# Tuning a nanobody against a KHA domain-containing protein

The target is a KHA domain-containing protein from asterids, possibly just one domain of it: MMAEKAYKRKCTVYPFHPWDRKDNTKHGVVLWVPHSIEALVESAVEHLKVSMDSFLFLTEDAAKILDVNMICDNQKLYLITESQ

The starting binder is a nanobody, numbered sequentially along its chain: QVQLVESGGGLVQTGGSLRLSCAASGRTSRIRKVGWFRQAPGKEREFVSSISIGFGYTFYANSVKGRFTISRDNAKNTVYLQMNSLKAEDTAVYYCAAALLFVSYAYLQRGAKYWGQGTQVTVSS

Predicted complex (target, then binder):
Amino acid sequence: MMAEKAYKRKCTVYPFHPWDRKDNTKHGVVLWVPHSIEALVESAVEHLKVSMDSFLFLTEDAAKILDVNMICDNQKLYLITESQ
Amino acid sequence: QVQLVESGGGLVQTGGSLRLSCAASGRTSRIRKVGWFRQAPGKEREFVSSISIGFGYTFYANSVKGRFTISRDNAKNTVYLQMNSLKAEDTAVYYCAAALLFVSYAYLQRGAKYWGQGTQVTVSS
């Protein structure tokens, strides 16, 4: 069994693109990493108070994260609408 | 296209129970959240409860916490509202609503694209 699934991981989710640094007045939220990317976006929209018809989680380097198993503990994630 | 059909309403005495059903049909794969709202005569429609379709996060209005339970049967594309310890102030038309957006429960009323026809719940003494 994968060790990551036996241990709780947390991430910080920001509601903006990782390269959008100009007006960083919006705060991120710290969330436990659930067992699916869909559960993560559901939790994120509740806590960030945003809405979106599609979503994408990015790393600081704007690389796509499509599977929660790719999320490291304490990782920063950037949640954007896929069409933006 | 999504169609929502509520059922399970009726007349019940104070302290009684009802279970409402919201059956979704059509292109249901894009539904992200389902919720229940209610509207009593002369009042604005108000949020009752919601459930996210992916993980199943649930939220409840303070007036119904501990008495109402929302749940989902994934196999039937049906969301339920179990209403226990009913009070006269629960009398209303109950509507289910579905959003195709990932959206907080607080914005579900504006974010919902599909609404059912409503089912009457009447709680008598």

Nothing here is measured in an assay; all structures and effects on binding are computed predictions.

## 1. F102I

After F102I in the binder's CDR3 loop, how well does the nanobody bind?

Result: Probably far less well. Binder F102 lies against target V41, E42, V45 and F55, and its backbone hydrogen-bonds to that of target M52. The mutant cannot be placed reliably, but isoleucine plausibly covers this largely hydrophobic patch less fully than a ring does.

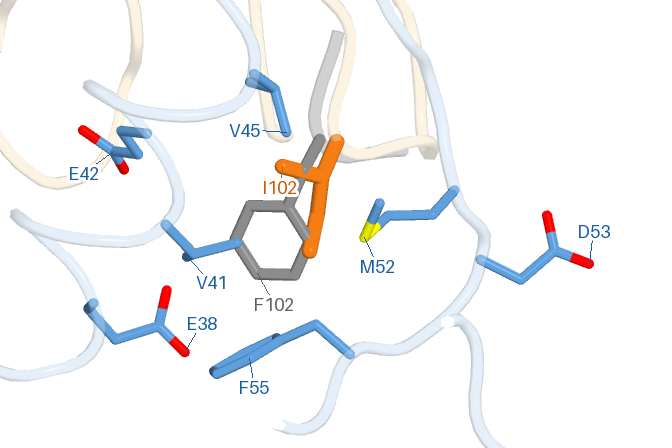
F102I, with the old side chain gray, the new one orange, and target residues including V41, E42, V45 and F55 blue. Each close-up shows one of several predicted models, with close polar atoms joined by dashes; a bond that most other predictions lack is treated as absent in the text.

## 2. R32F

In which direction does R32F, in CDR1, shift affinity?

Result: Downward; affinity likely drops sharply. Binder R32 only grazes target E38 and E42, and the mutant has no dependable pose. Arginine's positive charge may complement these glutamates even without close contact.

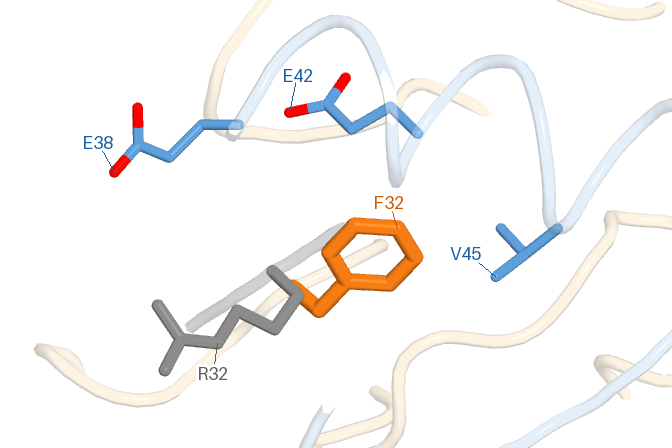
R32F beside target E38, E42 and V45.

## 3. Y57E

Does Y57E, in CDR2, leave binding intact?

Result: No, it is predicted to impair binding. Binder Y57 rests on E42 and S43 of the target helix. The mutant's placement is uncertain, but glutamate removes the ring and brings negative charge toward an acidic surface.

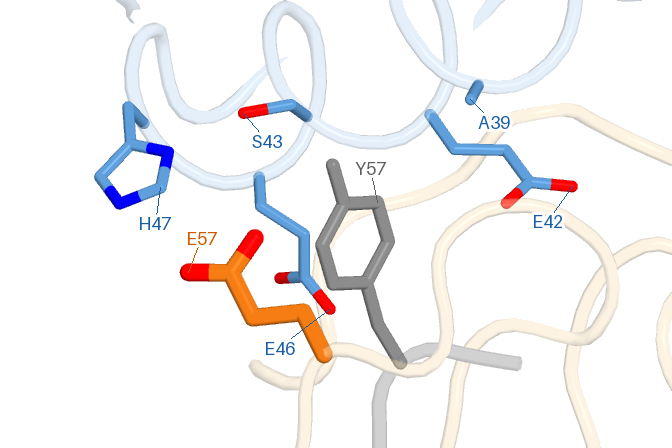
Y57E with target A39, E42, S43, E46 and H47.

## 4. Y57N

Does Y57N improve recognition of the target?

Result: No, predicted recognition worsens greatly, and no convincing pose emerges. Neutral asparagine fares worse than glutamate, so repulsion cannot be the whole explanation. Losing the ring against target E42 and S43 is the likelier shared cost.

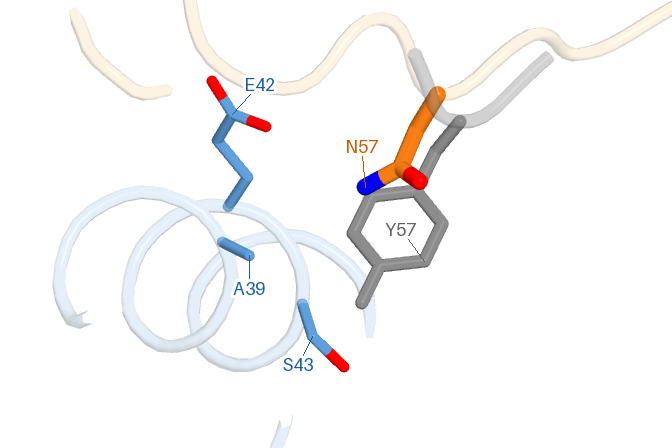
Y57N near target A39, E42 and S43.

## 5. G54R/F102I

How does predicted affinity change with G54R/F102I?

Result: It falls. Binder G54, in CDR2, makes a backbone hydrogen bond to target E42, which binder F102 also touches. The drop is milder than with F102I alone, so arginine may compensate somewhat, but there is no trustworthy pose to show how.

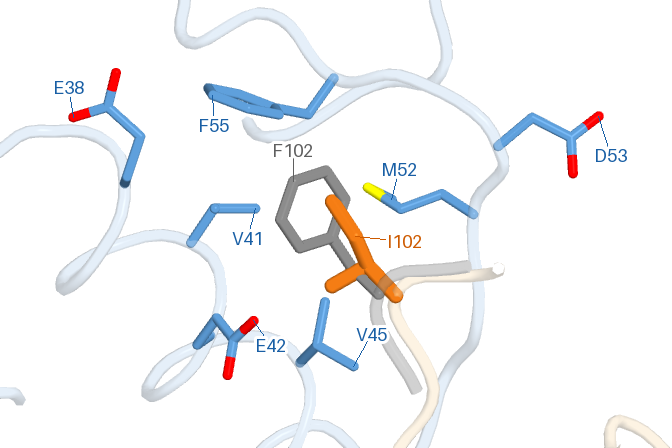
The F102I substitution of this pair, with target V41, E42, V45, M52 and F55.

## 6. S52D/Y57V

After S52D/Y57V, both in CDR2, how well does the nanobody bind?

Result: Probably much less well. Binder S52 hydrogen-bonds to target E42, and binder Y57 lies against the same glutamate. The new contacts are unresolved: aspartate could repel E42 and valine could lose the ring's packing, but these effects cannot be separated.

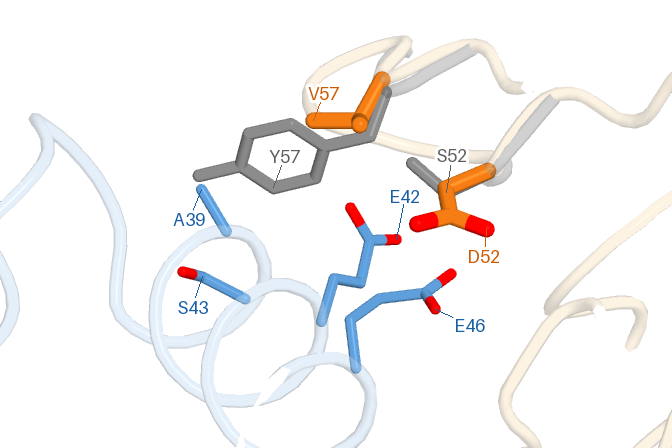
S52D/Y57V laid onto the earlier design's pose, with target A39, E42, S43 and E46.

## 7. Y57S

Which way does Y57S move affinity?

Result: Downward; affinity likely drops. No reliable complex is modelled, but serine is presumably too short to cover target E42 and S43 as tyrosine does. The starting sequence remains the best design so far.

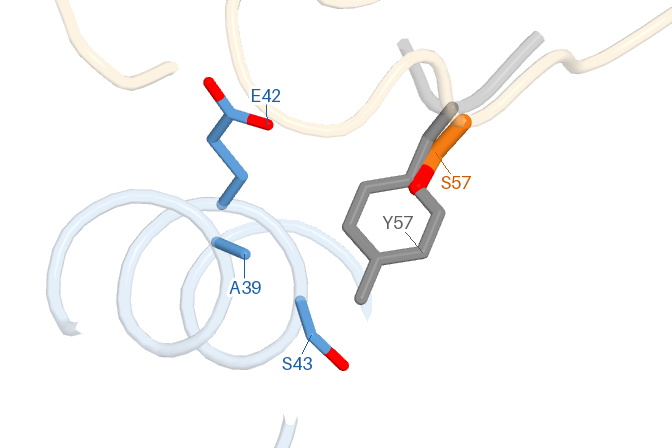
Y57S beside target A39, E42 and S43.

## 8. Y105T

Does Y105T, in CDR3, leave binding intact?

Result: Yes, and it is predicted to improve it. Binder Y105 hydrogen-bonds to target E46 through its backbone. Threonine keeps that bond and adds a side-chain bond, although binder S104 loses its own to E46. A hydroxyl close to the backbone seems well placed for this carboxylate. Y105T is carried forward.

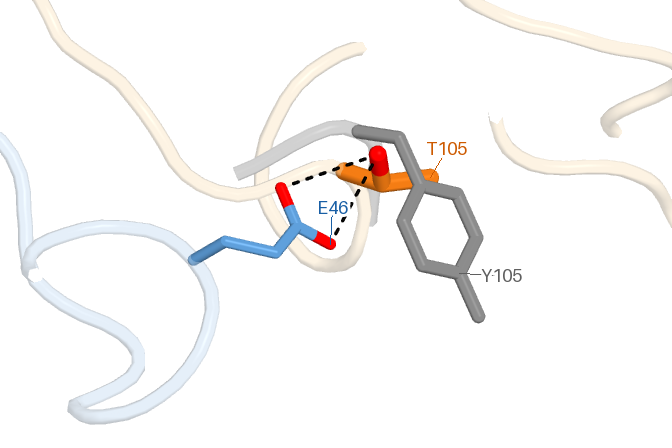
Y105T next to target E46.

## 9. Y57S/F102I

Does Y57S/F102I confer better recognition of the target?

Result: No, recognition is expected to be far worse. In the best design so far, binder Y57 touches target A39, E42 and S43 and hydrogen-bonds to the A39 backbone, while binder F102 covers the hydrophobic patch. Removing both rings leaves no credible pose, suggesting that T105 cannot make up for them.

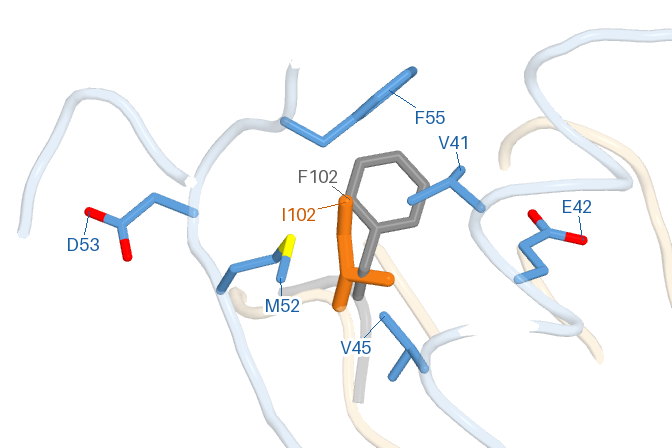
The F102I substitution of this mutant, among target V41, E42, V45, M52 and F55.

## 10. Y107L

What happens to predicted affinity with Y107L, in CDR3?

Result: It rises. Binder Y107 leans on K49 in a target loop, whereas leucine meets the neighbouring V50. Pairing two aliphatic side chains may give a snugger hydrophobic fit. Y107L joins Y105T in the best design so far.

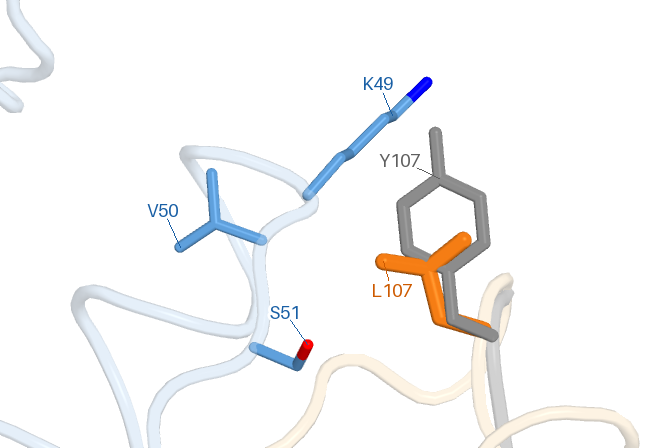
Y107L with target K49, V50 and S51.

## 11. F55L

After F55L in the binder's CDR2, how well does it bind?

Result: Probably far less well. Binder F55 touches target A39 and makes a backbone hydrogen bond to target E42. Leucine keeps both and also packs against E42 and S43, but binder Y57 loses its bond to A39 and its packing against A39 and E42. The gain appears to come at a neighbour's expense.

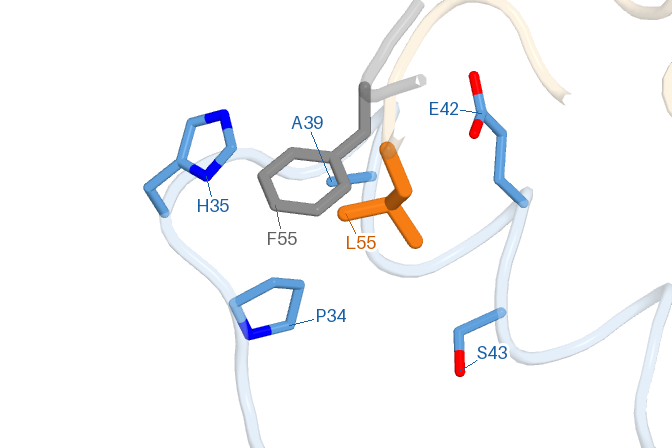
Binder F55L with target P34, H35, A39, E42 and S43.

## 12. G56D

In which direction does G56D, in CDR2, shift affinity?

Result: Downward; affinity likely drops steeply. Binder G56 only brushes target E42, and aspartate finds no lasting partner. However, binder G54 and F55 lose their backbone bonds to E42, and binder Y57 loses its bond to target A39. The loop may need glycine's flexibility, or the acidic helix may repel the new charge.

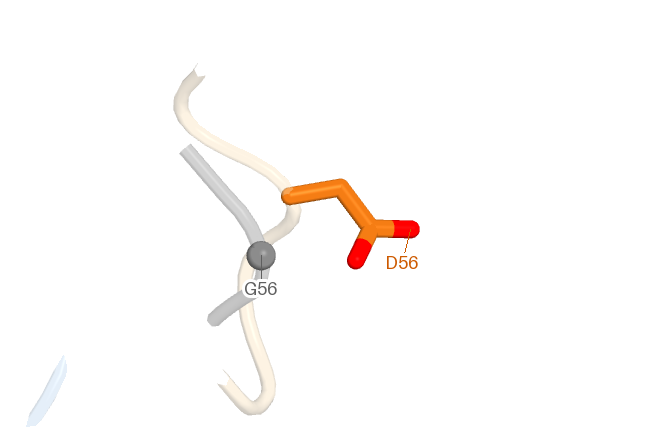
G56D, with no target residue close enough to draw.

## 13. F102I

With Y105T/Y107L in place, does F102I leave binding intact?

Result: No, it impairs predicted binding. Isoleucine retains contact with target V41, V45 and F55 and the backbone bond to target M52. It gains packing against M52 but no longer reaches target E42, suggesting that phenylalanine spans this site better.

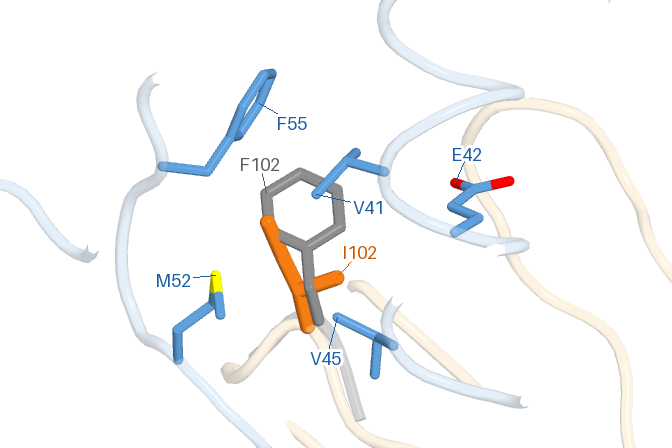
F102I against target V41, E42, V45, M52 and F55.

## 14. R32W/F55L

Does R32W/F55L improve recognition of the target?

Result: No, modelled recognition worsens greatly. Binder R32 sits at the edge of contact with target E42, while binder F55 engages target A39 and E42. The mutant has no clear placement, though the outcome agrees with the separate results for R32F and F55L.

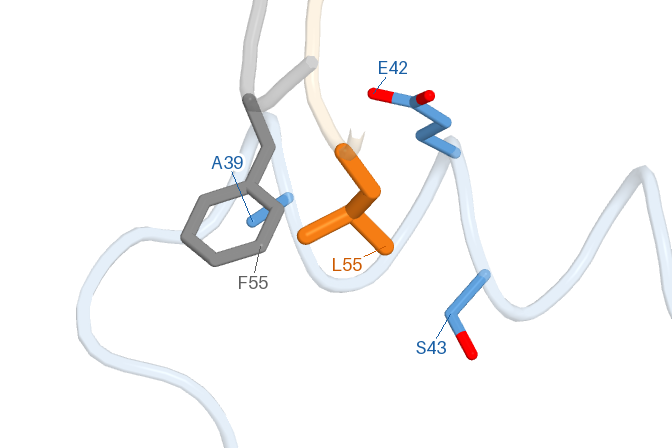
The binder's F55L substitution, with target A39, E42 and S43.

## 15. G54H/F59R

How does predicted affinity respond to G54H/F59R, both in CDR2?

Result: It falls. Histidine keeps glycine's backbone bond to target E42, adds a side-chain bond, and packs against target E38 and E42. Arginine keeps phenylalanine's contact with target E46 and adds a salt bridge. Yet binder Y57 shifts from target A39 and E42 to E46 and H47, losing its hydrogen bond. That shift may outweigh the gains, though neither substitution can be singled out.

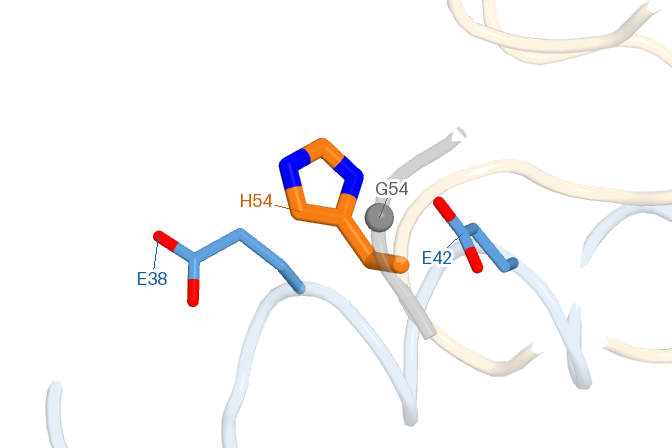
The G54H substitution beside target E38 and E42.

## 16. S104H

After S104H, in CDR3, how well does the nanobody bind?

Result: Probably less well. Binder S104 sits against target E46 and K49 and shares a backbone hydrogen bond with target V50. Histidine preserves these and adds a bond to the E46 backbone. Binder Y57, however, loses its bond and packing at target A39, perhaps because the bulkier residue nudges the whole binder.

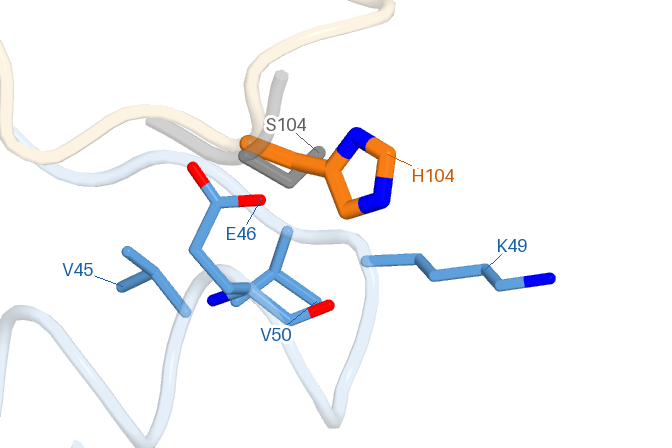
S104H with target V45, E46, K49 and V50.

## 17. S104R/L107H

Which way does S104R/L107H move affinity?

Result: Downward; affinity likely drops a long way. Arginine still touches target E46 and K49, but loses serine's backbone bond to target V50 and puts positive charge beside K49. Histidine gives up leucine's contact with V50. Either change could contribute, and new packing of binder F102 against target M52 apparently does not compensate.

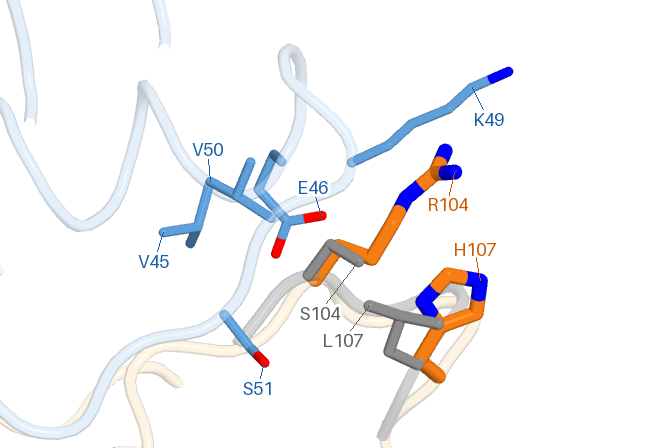
S104R/L107H with target V45, E46, K49, V50 and S51.

## 18. F59Y/G111K

Does F59Y/G111K, spanning CDR2 and CDR3, leave binding intact?

Result: Yes, and predicted binding improves. Tyrosine rests on target E46 as phenylalanine does. Binder G111 has no stable contact, but lysine reaches target S51, while binder L101 loses contact with target M52. The added reach may help, but the contacts do not establish which substitution matters. Both are kept.

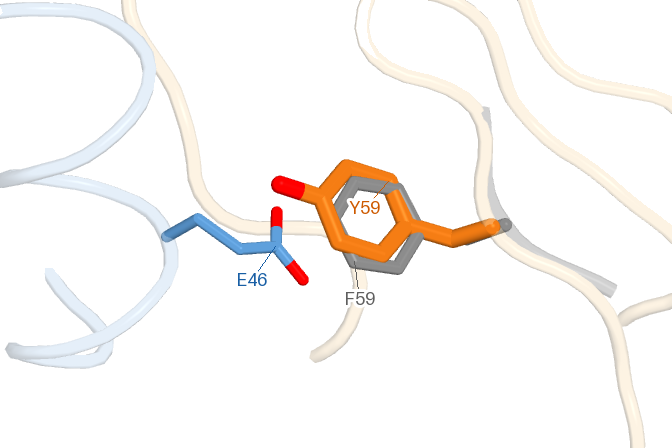
The F59Y substitution next to target E46.

## What this target wants from a binder

The best design overall carries F59Y/Y105T/Y107L/G111K, has a confidently modelled interface, and is predicted to bind far better than the start: QVQLVESGGGLVQTGGSLRLSCAASGRTSRIRKVGWFRQAPGKEREFVSSISIGFGYTYYANSVKGRFTISRDNAKNTVYLQMNSLKAEDTAVYYCAAALLFVSTALLQRKAKYWGQGTQVTVSS

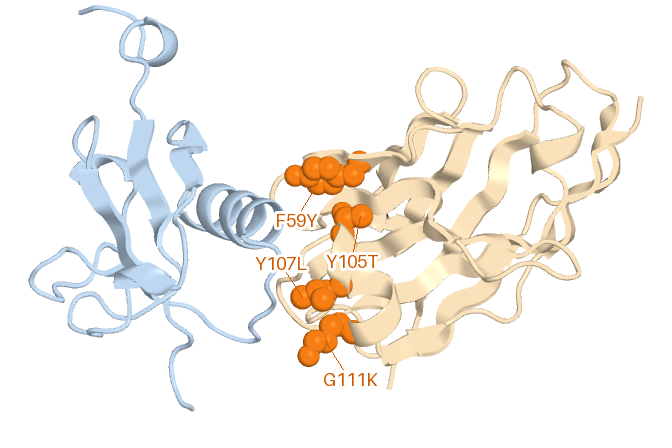
The final complex, with the target pale blue, the binder pale orange, and side chains that differ from the start as orange spheres.

Along the target's acidic helix, the predictions favor well-placed hydrogen-bond donors. Target E42 is held by binder S52 and the backbone of binder G54 and F55. Target E46 takes a salt bridge from binder K33, hydrogen bonds from T105, and packing from an aromatic residue at binder position 59.

They also favor rings at binder F55, Y57 and F102. The first two gather around target A39, while F102 spans the patch formed by target V41, E42, V45 and F55. Along the target loop from K49 to S51, the preferred binder has a small serine at 104 and an aliphatic leucine at 107. Lysine at 111 is supported only together with Y59.

The predictions argue against replacing binder R32 with an aromatic residue, putting acidic side chains in CDR2, or enlarging binder position 104. Extra contacts alone are a poor guide: the mutants that gain them while pulling binder Y57 away from target A39 are all predicted to bind less well.